# Minibinder design review: Caudoviricetes major tail protein

The target was the major tail protein from Caudoviricetes.

Target sequence: MLVQSLVRPLTGRVYGSGGGGGSNTVSFNSYADRTMETDEVLWTHAVPQDCTIPMLAVGSTAYIEGGVGATITVTLNEVTIGTILFGSGSTEGVFNFTEDVSLVEDDVIKIIATTTVGGANLSISLLGAVL

Starting binder, the first template: RRVLSEKEYFDEGKNQYHYTLKEEWEDDDFYYTLDFSETKEIDKNGKIHTWGNDTIVPLRKPR

All structures and binding outcomes described here were predicted by computation, and none was measured.

## 1. Positions 50 and 58

The binder was mutated from T to K at position 50 and P to L at position 58. In its fourth strand, T50 had paired backbones with target D33, and P58 had rested against target N24, T25 and V26. The design scored far below the template. It could not be placed reliably on the target, so contacts offered no explanation.

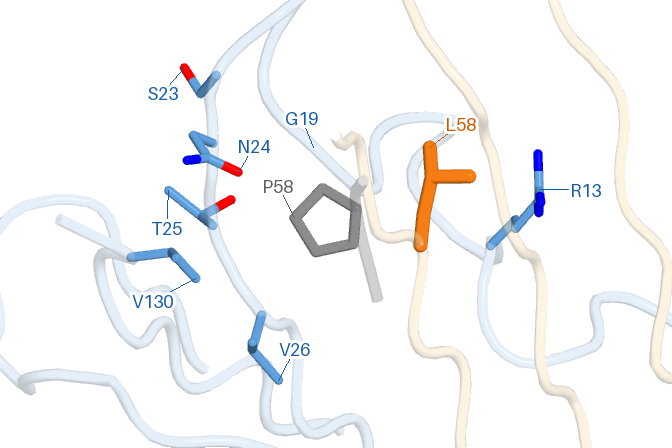
P to L at position 58, overlaid on the template's pose, with the old side chain gray, the new one orange and target residues, including N24, T25 and V26, blue. Each close-up shows one of several predicted models, with close polar atoms joined by dashes; only those that persist from model to model count as bonds in the text.

## 2. Positions 38 and 60

This design combined E to D at position 38 with R to Y at position 60. E38 had hydrogen-bonded to and packed against target Y31, while R60 had grazed target N24. The result was a predicted loss. D38 kept the bond without the packing, Y60 made no stable contact, and binder F30 left target G22. The shorter aspartate may have covered the tyrosine ring less well.

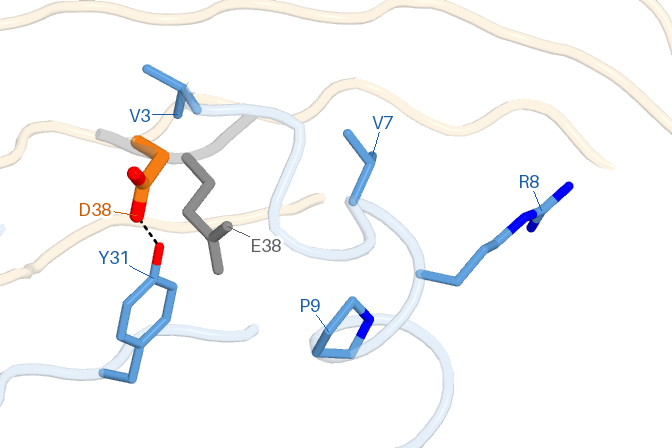
E to D at position 38, near target R8, P9 and Y31.

## 3. Positions 25 and 51

The mutations were W to Y at position 25, which had no lasting target contact, and W to R at position 51, which had lain against target A32 and R34. The design scored level with the template and was not kept. In a shifted pose, Y25 bonded to the backbone of target G16, while R51 met target A32, W43 and the L42 backbone. Repulsion from target R34 may have offset these additions.

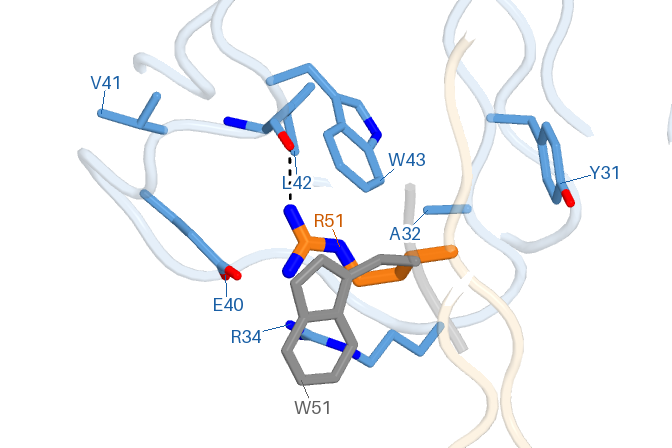
W to R at position 51, among target A32, R34, L42 and W43.

## 4. Positions 30 and 54

F to H at position 30 came with D to H at position 54. F30 had covered target G22, S23 and N24, and D54 had held target N29 through both backbone and side chain. This pair scored below the template. H54 preserved those contacts, but H30 traded its packing for a hydrogen bond to target N24. Packing on target Y31 and P48 also thinned, so reduced surface contact was a plausible cause.

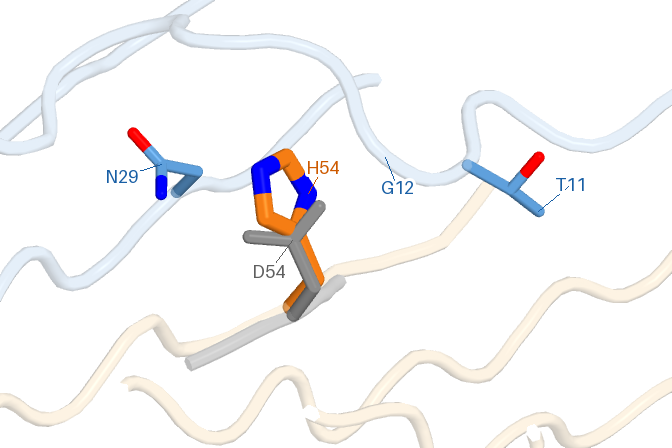
D to H at position 54, beside target T11, G12 and N29.

## 5. Positions 50 and 52

The design carried T to V at position 50 and G to V at position 52. The old residues had paired backbones with target D33 and Y31, respectively. A predicted loss followed, and no dependable pose emerged. A branched side chain replacing glycine may have crowded the paired strands, although neither mutation was tested alone.

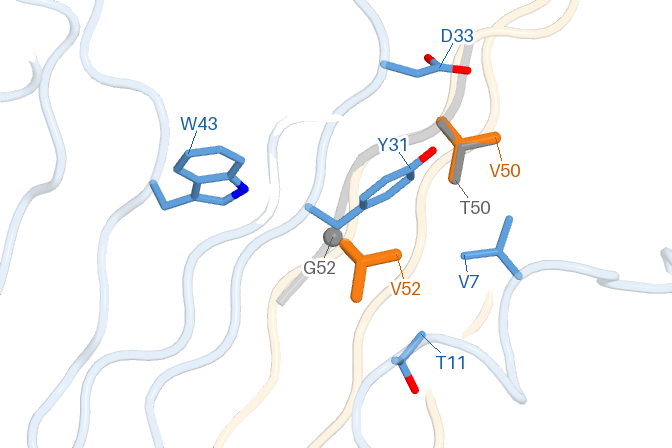
G to V at position 52 and T to V at position 50, near target Y31, D33 and W43.

## 6. Positions 38 and 52

E to W at position 38 accompanied G to V at position 52. Both old residues had engaged target Y31, E38 by its side chain and G52 by its backbone. The predicted loss was large. The binder's placement was uncertain, leaving excess bulk around target Y31 as only a possible reason.

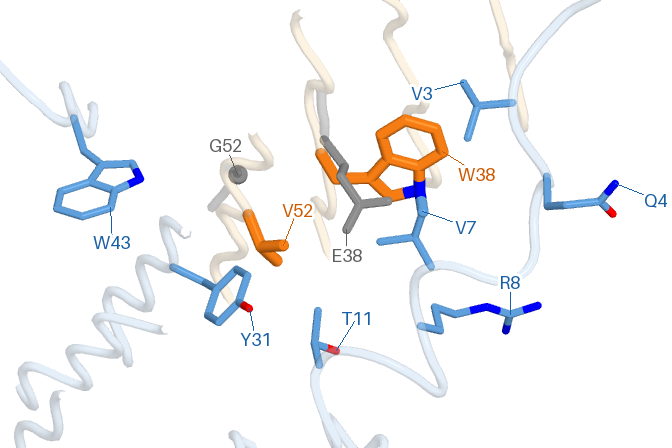
G to V at position 52 and E to W at position 38, around target Y31 and W43.

## 7. Positions 32 and 40

Next came Y to N at position 32 and K to G at position 40. Y32 had bonded to the backbone of target G22, and K40 had leaned on target L6. The prediction was essentially unchanged, and the template stayed. Neither replacement held a target contact, suggesting that these loop interactions were dispensable.

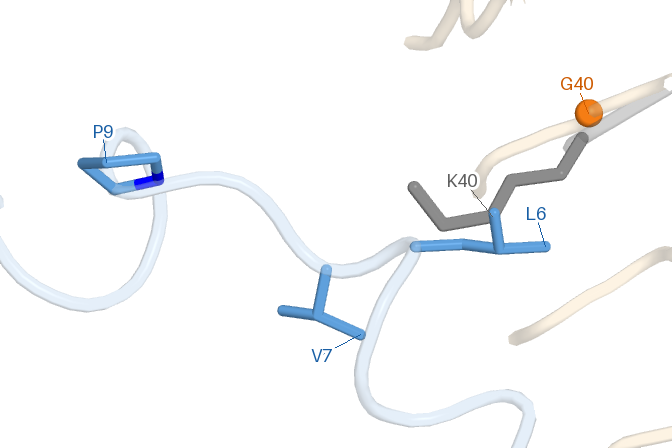
K to G at position 40, near target L6, V7 and P9.

## 8. Positions 16 and 42

The mutations were Q to R at position 16 and I to R at position 42, where neither old residue had consistently touched the target. The design scored above the template and replaced it. The arginines made no steady contact either. Binder H49 gained packing on target R34, while binder Y19 and F36 left target V7 and Y31, respectively. These contacts did not clearly explain the gain.

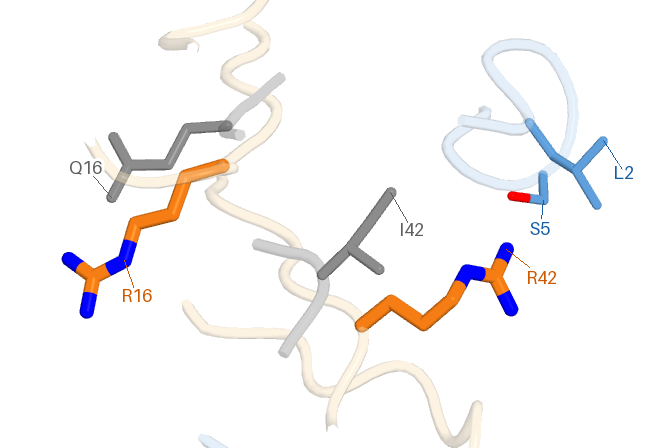
I to R at position 42 and Q to R at position 16, with target L2 and S5.

## 9. Positions 51 and 58

W to R at position 51 was paired with P to K at position 58. W51 had contacted target A32 and R34, and P58 the target's N24 to V26 stretch. There was no clear predicted gain or loss, so neither was kept. The pose moved, and K58 paired backbones with target T25. R51 formed a salt bridge with target E40 but sat near the positive target R34, so favorable and unfavorable effects may have cancelled.

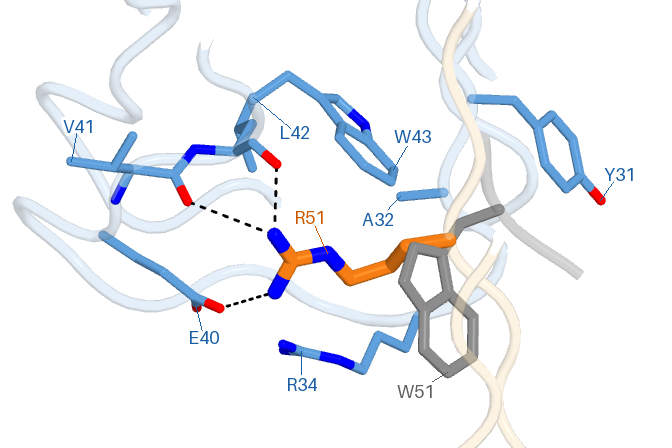
W to R at position 51, with target R34, E40, V41 and L42.

## 10. Positions 23 and 32

This design introduced E to R at position 23 and Y to R at position 32. In the template, E23 had only brushed target R13, as Y32 had target G19, G22 and S23. It scored below the template. R23 engaged target Y15 and R32 bonded to the target S23 backbone, but binder D27 lost target G22 and binder F36 lost target R8. The new contacts perhaps counted for less than those displaced.

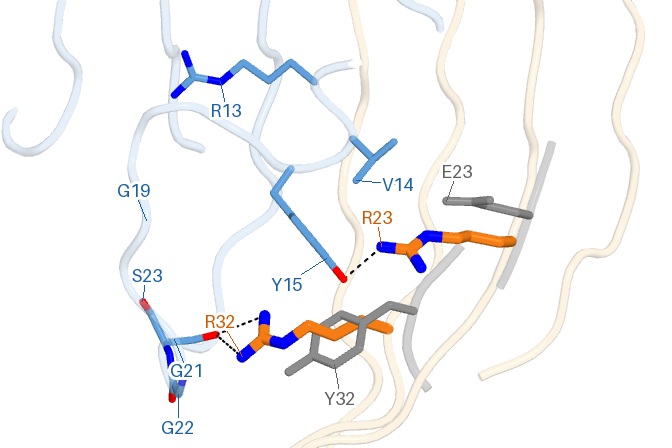
Y to R at position 32 and E to R at position 23, near target R13, Y15 and S23.

## 11. Positions 51 and 53

W to R at position 51 was joined by N to Q at position 53. W51 had packed against target A32 and R34, and N53 against target S30, W43 and H45. The design scored about even with the template, which was retained. In an altered pose, Q53 bonded to the target T44 backbone. R51 again bridged to target E40 while lying near target R34, possibly another balance of opposing effects.

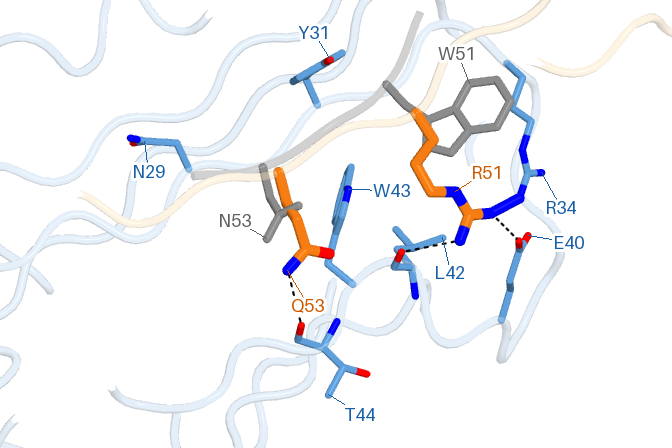
N to Q at position 53 and W to R at position 51, with target R34, E40, W43 and T44.

## 12. Positions 51 and 54

Here W to R at position 51 came with D to T at position 54. W51 had rested on target A32 and R34, and D54 had bonded to target N29. A large predicted loss resulted, with no trustworthy pose. Because R51 had been tolerated in other pairs, suspicion fell on the branched threonine or on the combination.

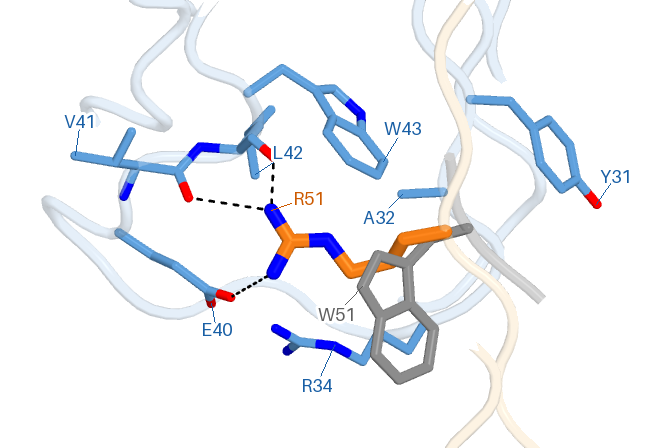
W to R at position 51, near target A32, R34 and E40.

## 13. Position 53

The sole mutation was N to Q at position 53, where asparagine had touched target S30, W43 and H45. It brought a predicted gain, and the design became the template. Q53 still packed against target W43 and H45, and added hydrogen bonds to H45 and the target T44 backbone. Glutamine's extra methylene probably brought its amide within reach. In hindsight, R51 may have masked this benefit in design 11.

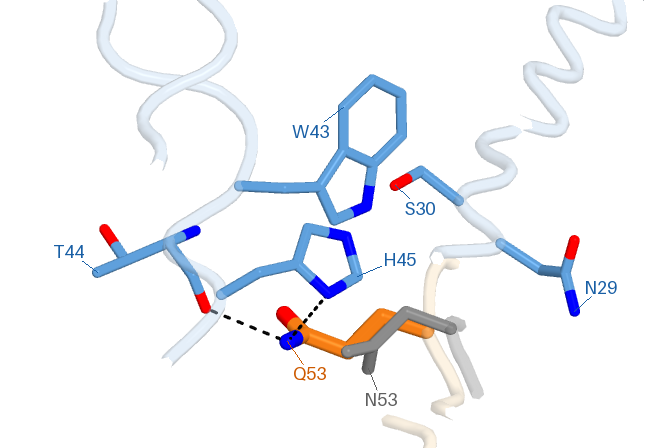
N to Q at position 53, beside target W43, T44 and H45.

## 14. Position 56

I to V at position 56 shortened a residue that had paired backbones with target S27. The design scored on a par with the template and was set aside. V56 kept the pairing, probably because both branched residues suit a strand.

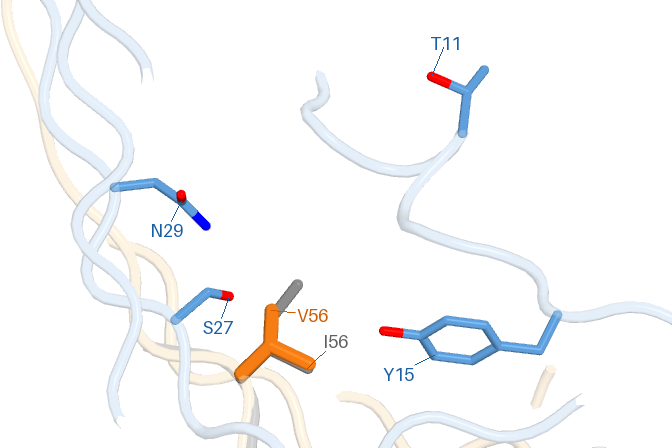
I to V at position 56, near target Y15, S27 and N29.

## 15. Position 54

D to E at position 54 lengthened a residue that had packed against and hydrogen-bonded to target N29. The prediction hardly moved, and D54 stayed. E54 preserved these contacts in a shifted pose, and binder Y32 bonded to the target G22 backbone. The site apparently accommodated either acid.

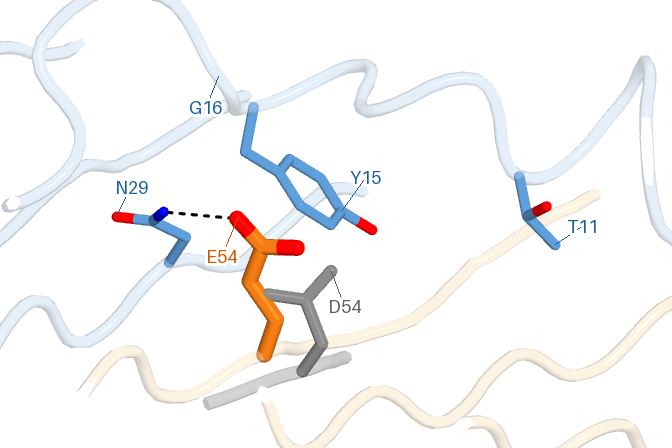
D to E at position 54, with target T11, Y15 and N29.

## 16. Position 60

R to E at position 60 reversed the charge of a residue that had skimmed target N24. Neither a gain nor a loss was predicted, and the template stood. E60 touched that asparagine just as lightly, while binder K40 picked up target S5. Charge seemed to matter little here.

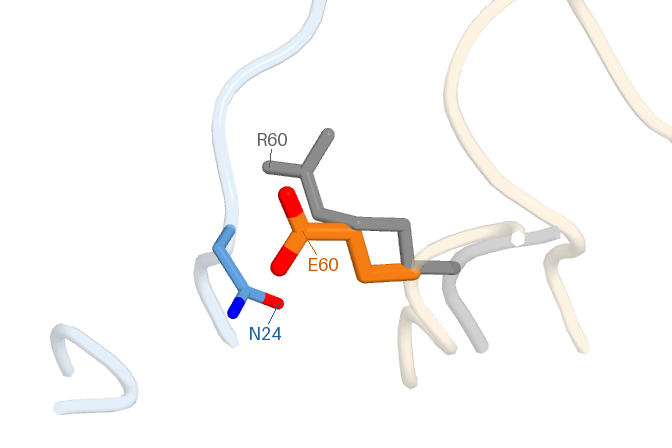
R to E at position 60, beside target N24.

## 17. Positions 10 and 58

F to Y at position 10 was combined with P to K at position 58. F10 had made no persistent target contact, whereas P58 had lain against target N24, T25 and V26. Scoring above the template, this design took its place.

Y10 remained off the interface. The pose shifted, K58 paired backbones with target T25, binder L59 packed against target N24, and binder R60 bonded to target G22 and N24. Binder F30 and V57 gave up some packing. Proline lacks a backbone NH, so replacing it plausibly extended the strand pairing. However, Y10 may have contributed, and removing proline had brought no gain alongside other mutations in designs 1 and 9.

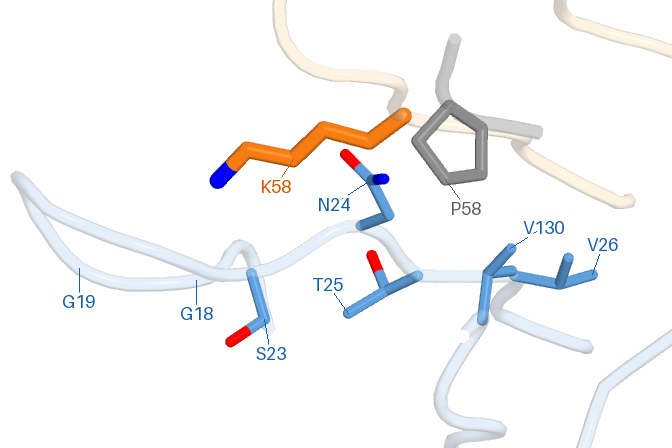
P to K at position 58, along target N24, T25 and V26.

## 18. Positions 40 and 50

The mutations were K to Q at position 40 and T to S at position 50. K40 had grazed target L6, while T50 had packed against target Y31 and paired with target D33. The design scored much like the template and was not adopted. Q40 brushed target L2, S50 kept only the backbone pairing, and binder L59 reached target Q49. Threonine's methyl group appeared nonessential.

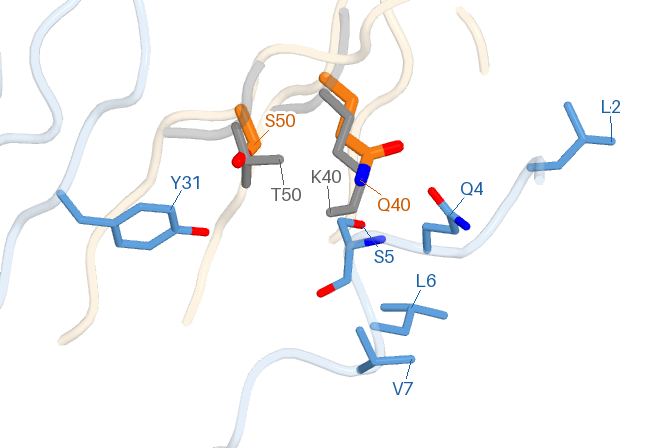
T to S at position 50 and K to Q at position 40, near target L2, L6 and Y31.

## 19. Position 57

V to Y at position 57 replaced a side chain seated against target V26 and P48. The design scored far below the template. Y57 retained both contacts and added target Q49, so the contacts alone did not explain the loss. The aromatic ring may have been too bulky for a site that suited valine.

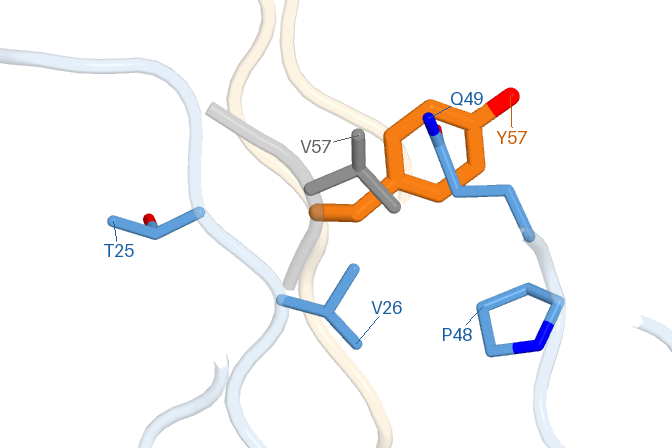
V to Y at position 57, with target V26, P48 and Q49.

## The resulting binder

Design 17 was the best overall and scored far above the starting binder. It carried F to Y at position 10, Q to R at position 16, I to R at position 42, N to Q at position 53 and P to K at position 58.

Final sequence: RRVLSEKEYYDEGKNRYHYTLKEEWEDDDFYYTLDFSETKERDKNGKIHTWGQDTIVKLRKPR

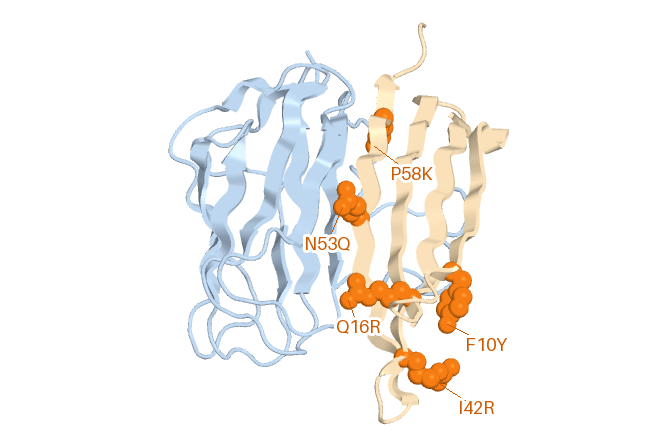
The whole final complex, with the target pale blue, the binder pale orange and side chains that differ from the start as orange spheres.

## What the predictions favored

The predictions favored a binder strand running antiparallel to the target's T25 to D33 segment. Binder positions 50, 52, 54, 56 and 58 paired backbones with target D33, Y31, N29, S27 and T25, respectively. The better designs had threonine or serine at 50, glycine at 52, either acid at 54, isoleucine or valine at 56, and lysine at 58, although lysine's benefit was never isolated.

The intervening binder side chains supplied the fit: glutamine at 53 reaching target W43, T44 and H45, threonine at 55 against target F28 and P48, and compact valine at 57 against target V26 and P48. Tryptophan at 51 covered target A32 and R34, where arginine showed no advantage. From the neighboring strand, binder E38 held target Y31 and binder F30 covered target G22. Binder R16 and R42 were favored as a pair, for unclear reasons.

The clearest thing to avoid was tyrosine at binder position 57. Paired mutations also argued, less directly, against valine at 52, threonine at 54, aspartate or tryptophan at 38, and lysine at 50 together with leucine at 58. Extra contacts with the target's loops did not reliably improve predicted binding.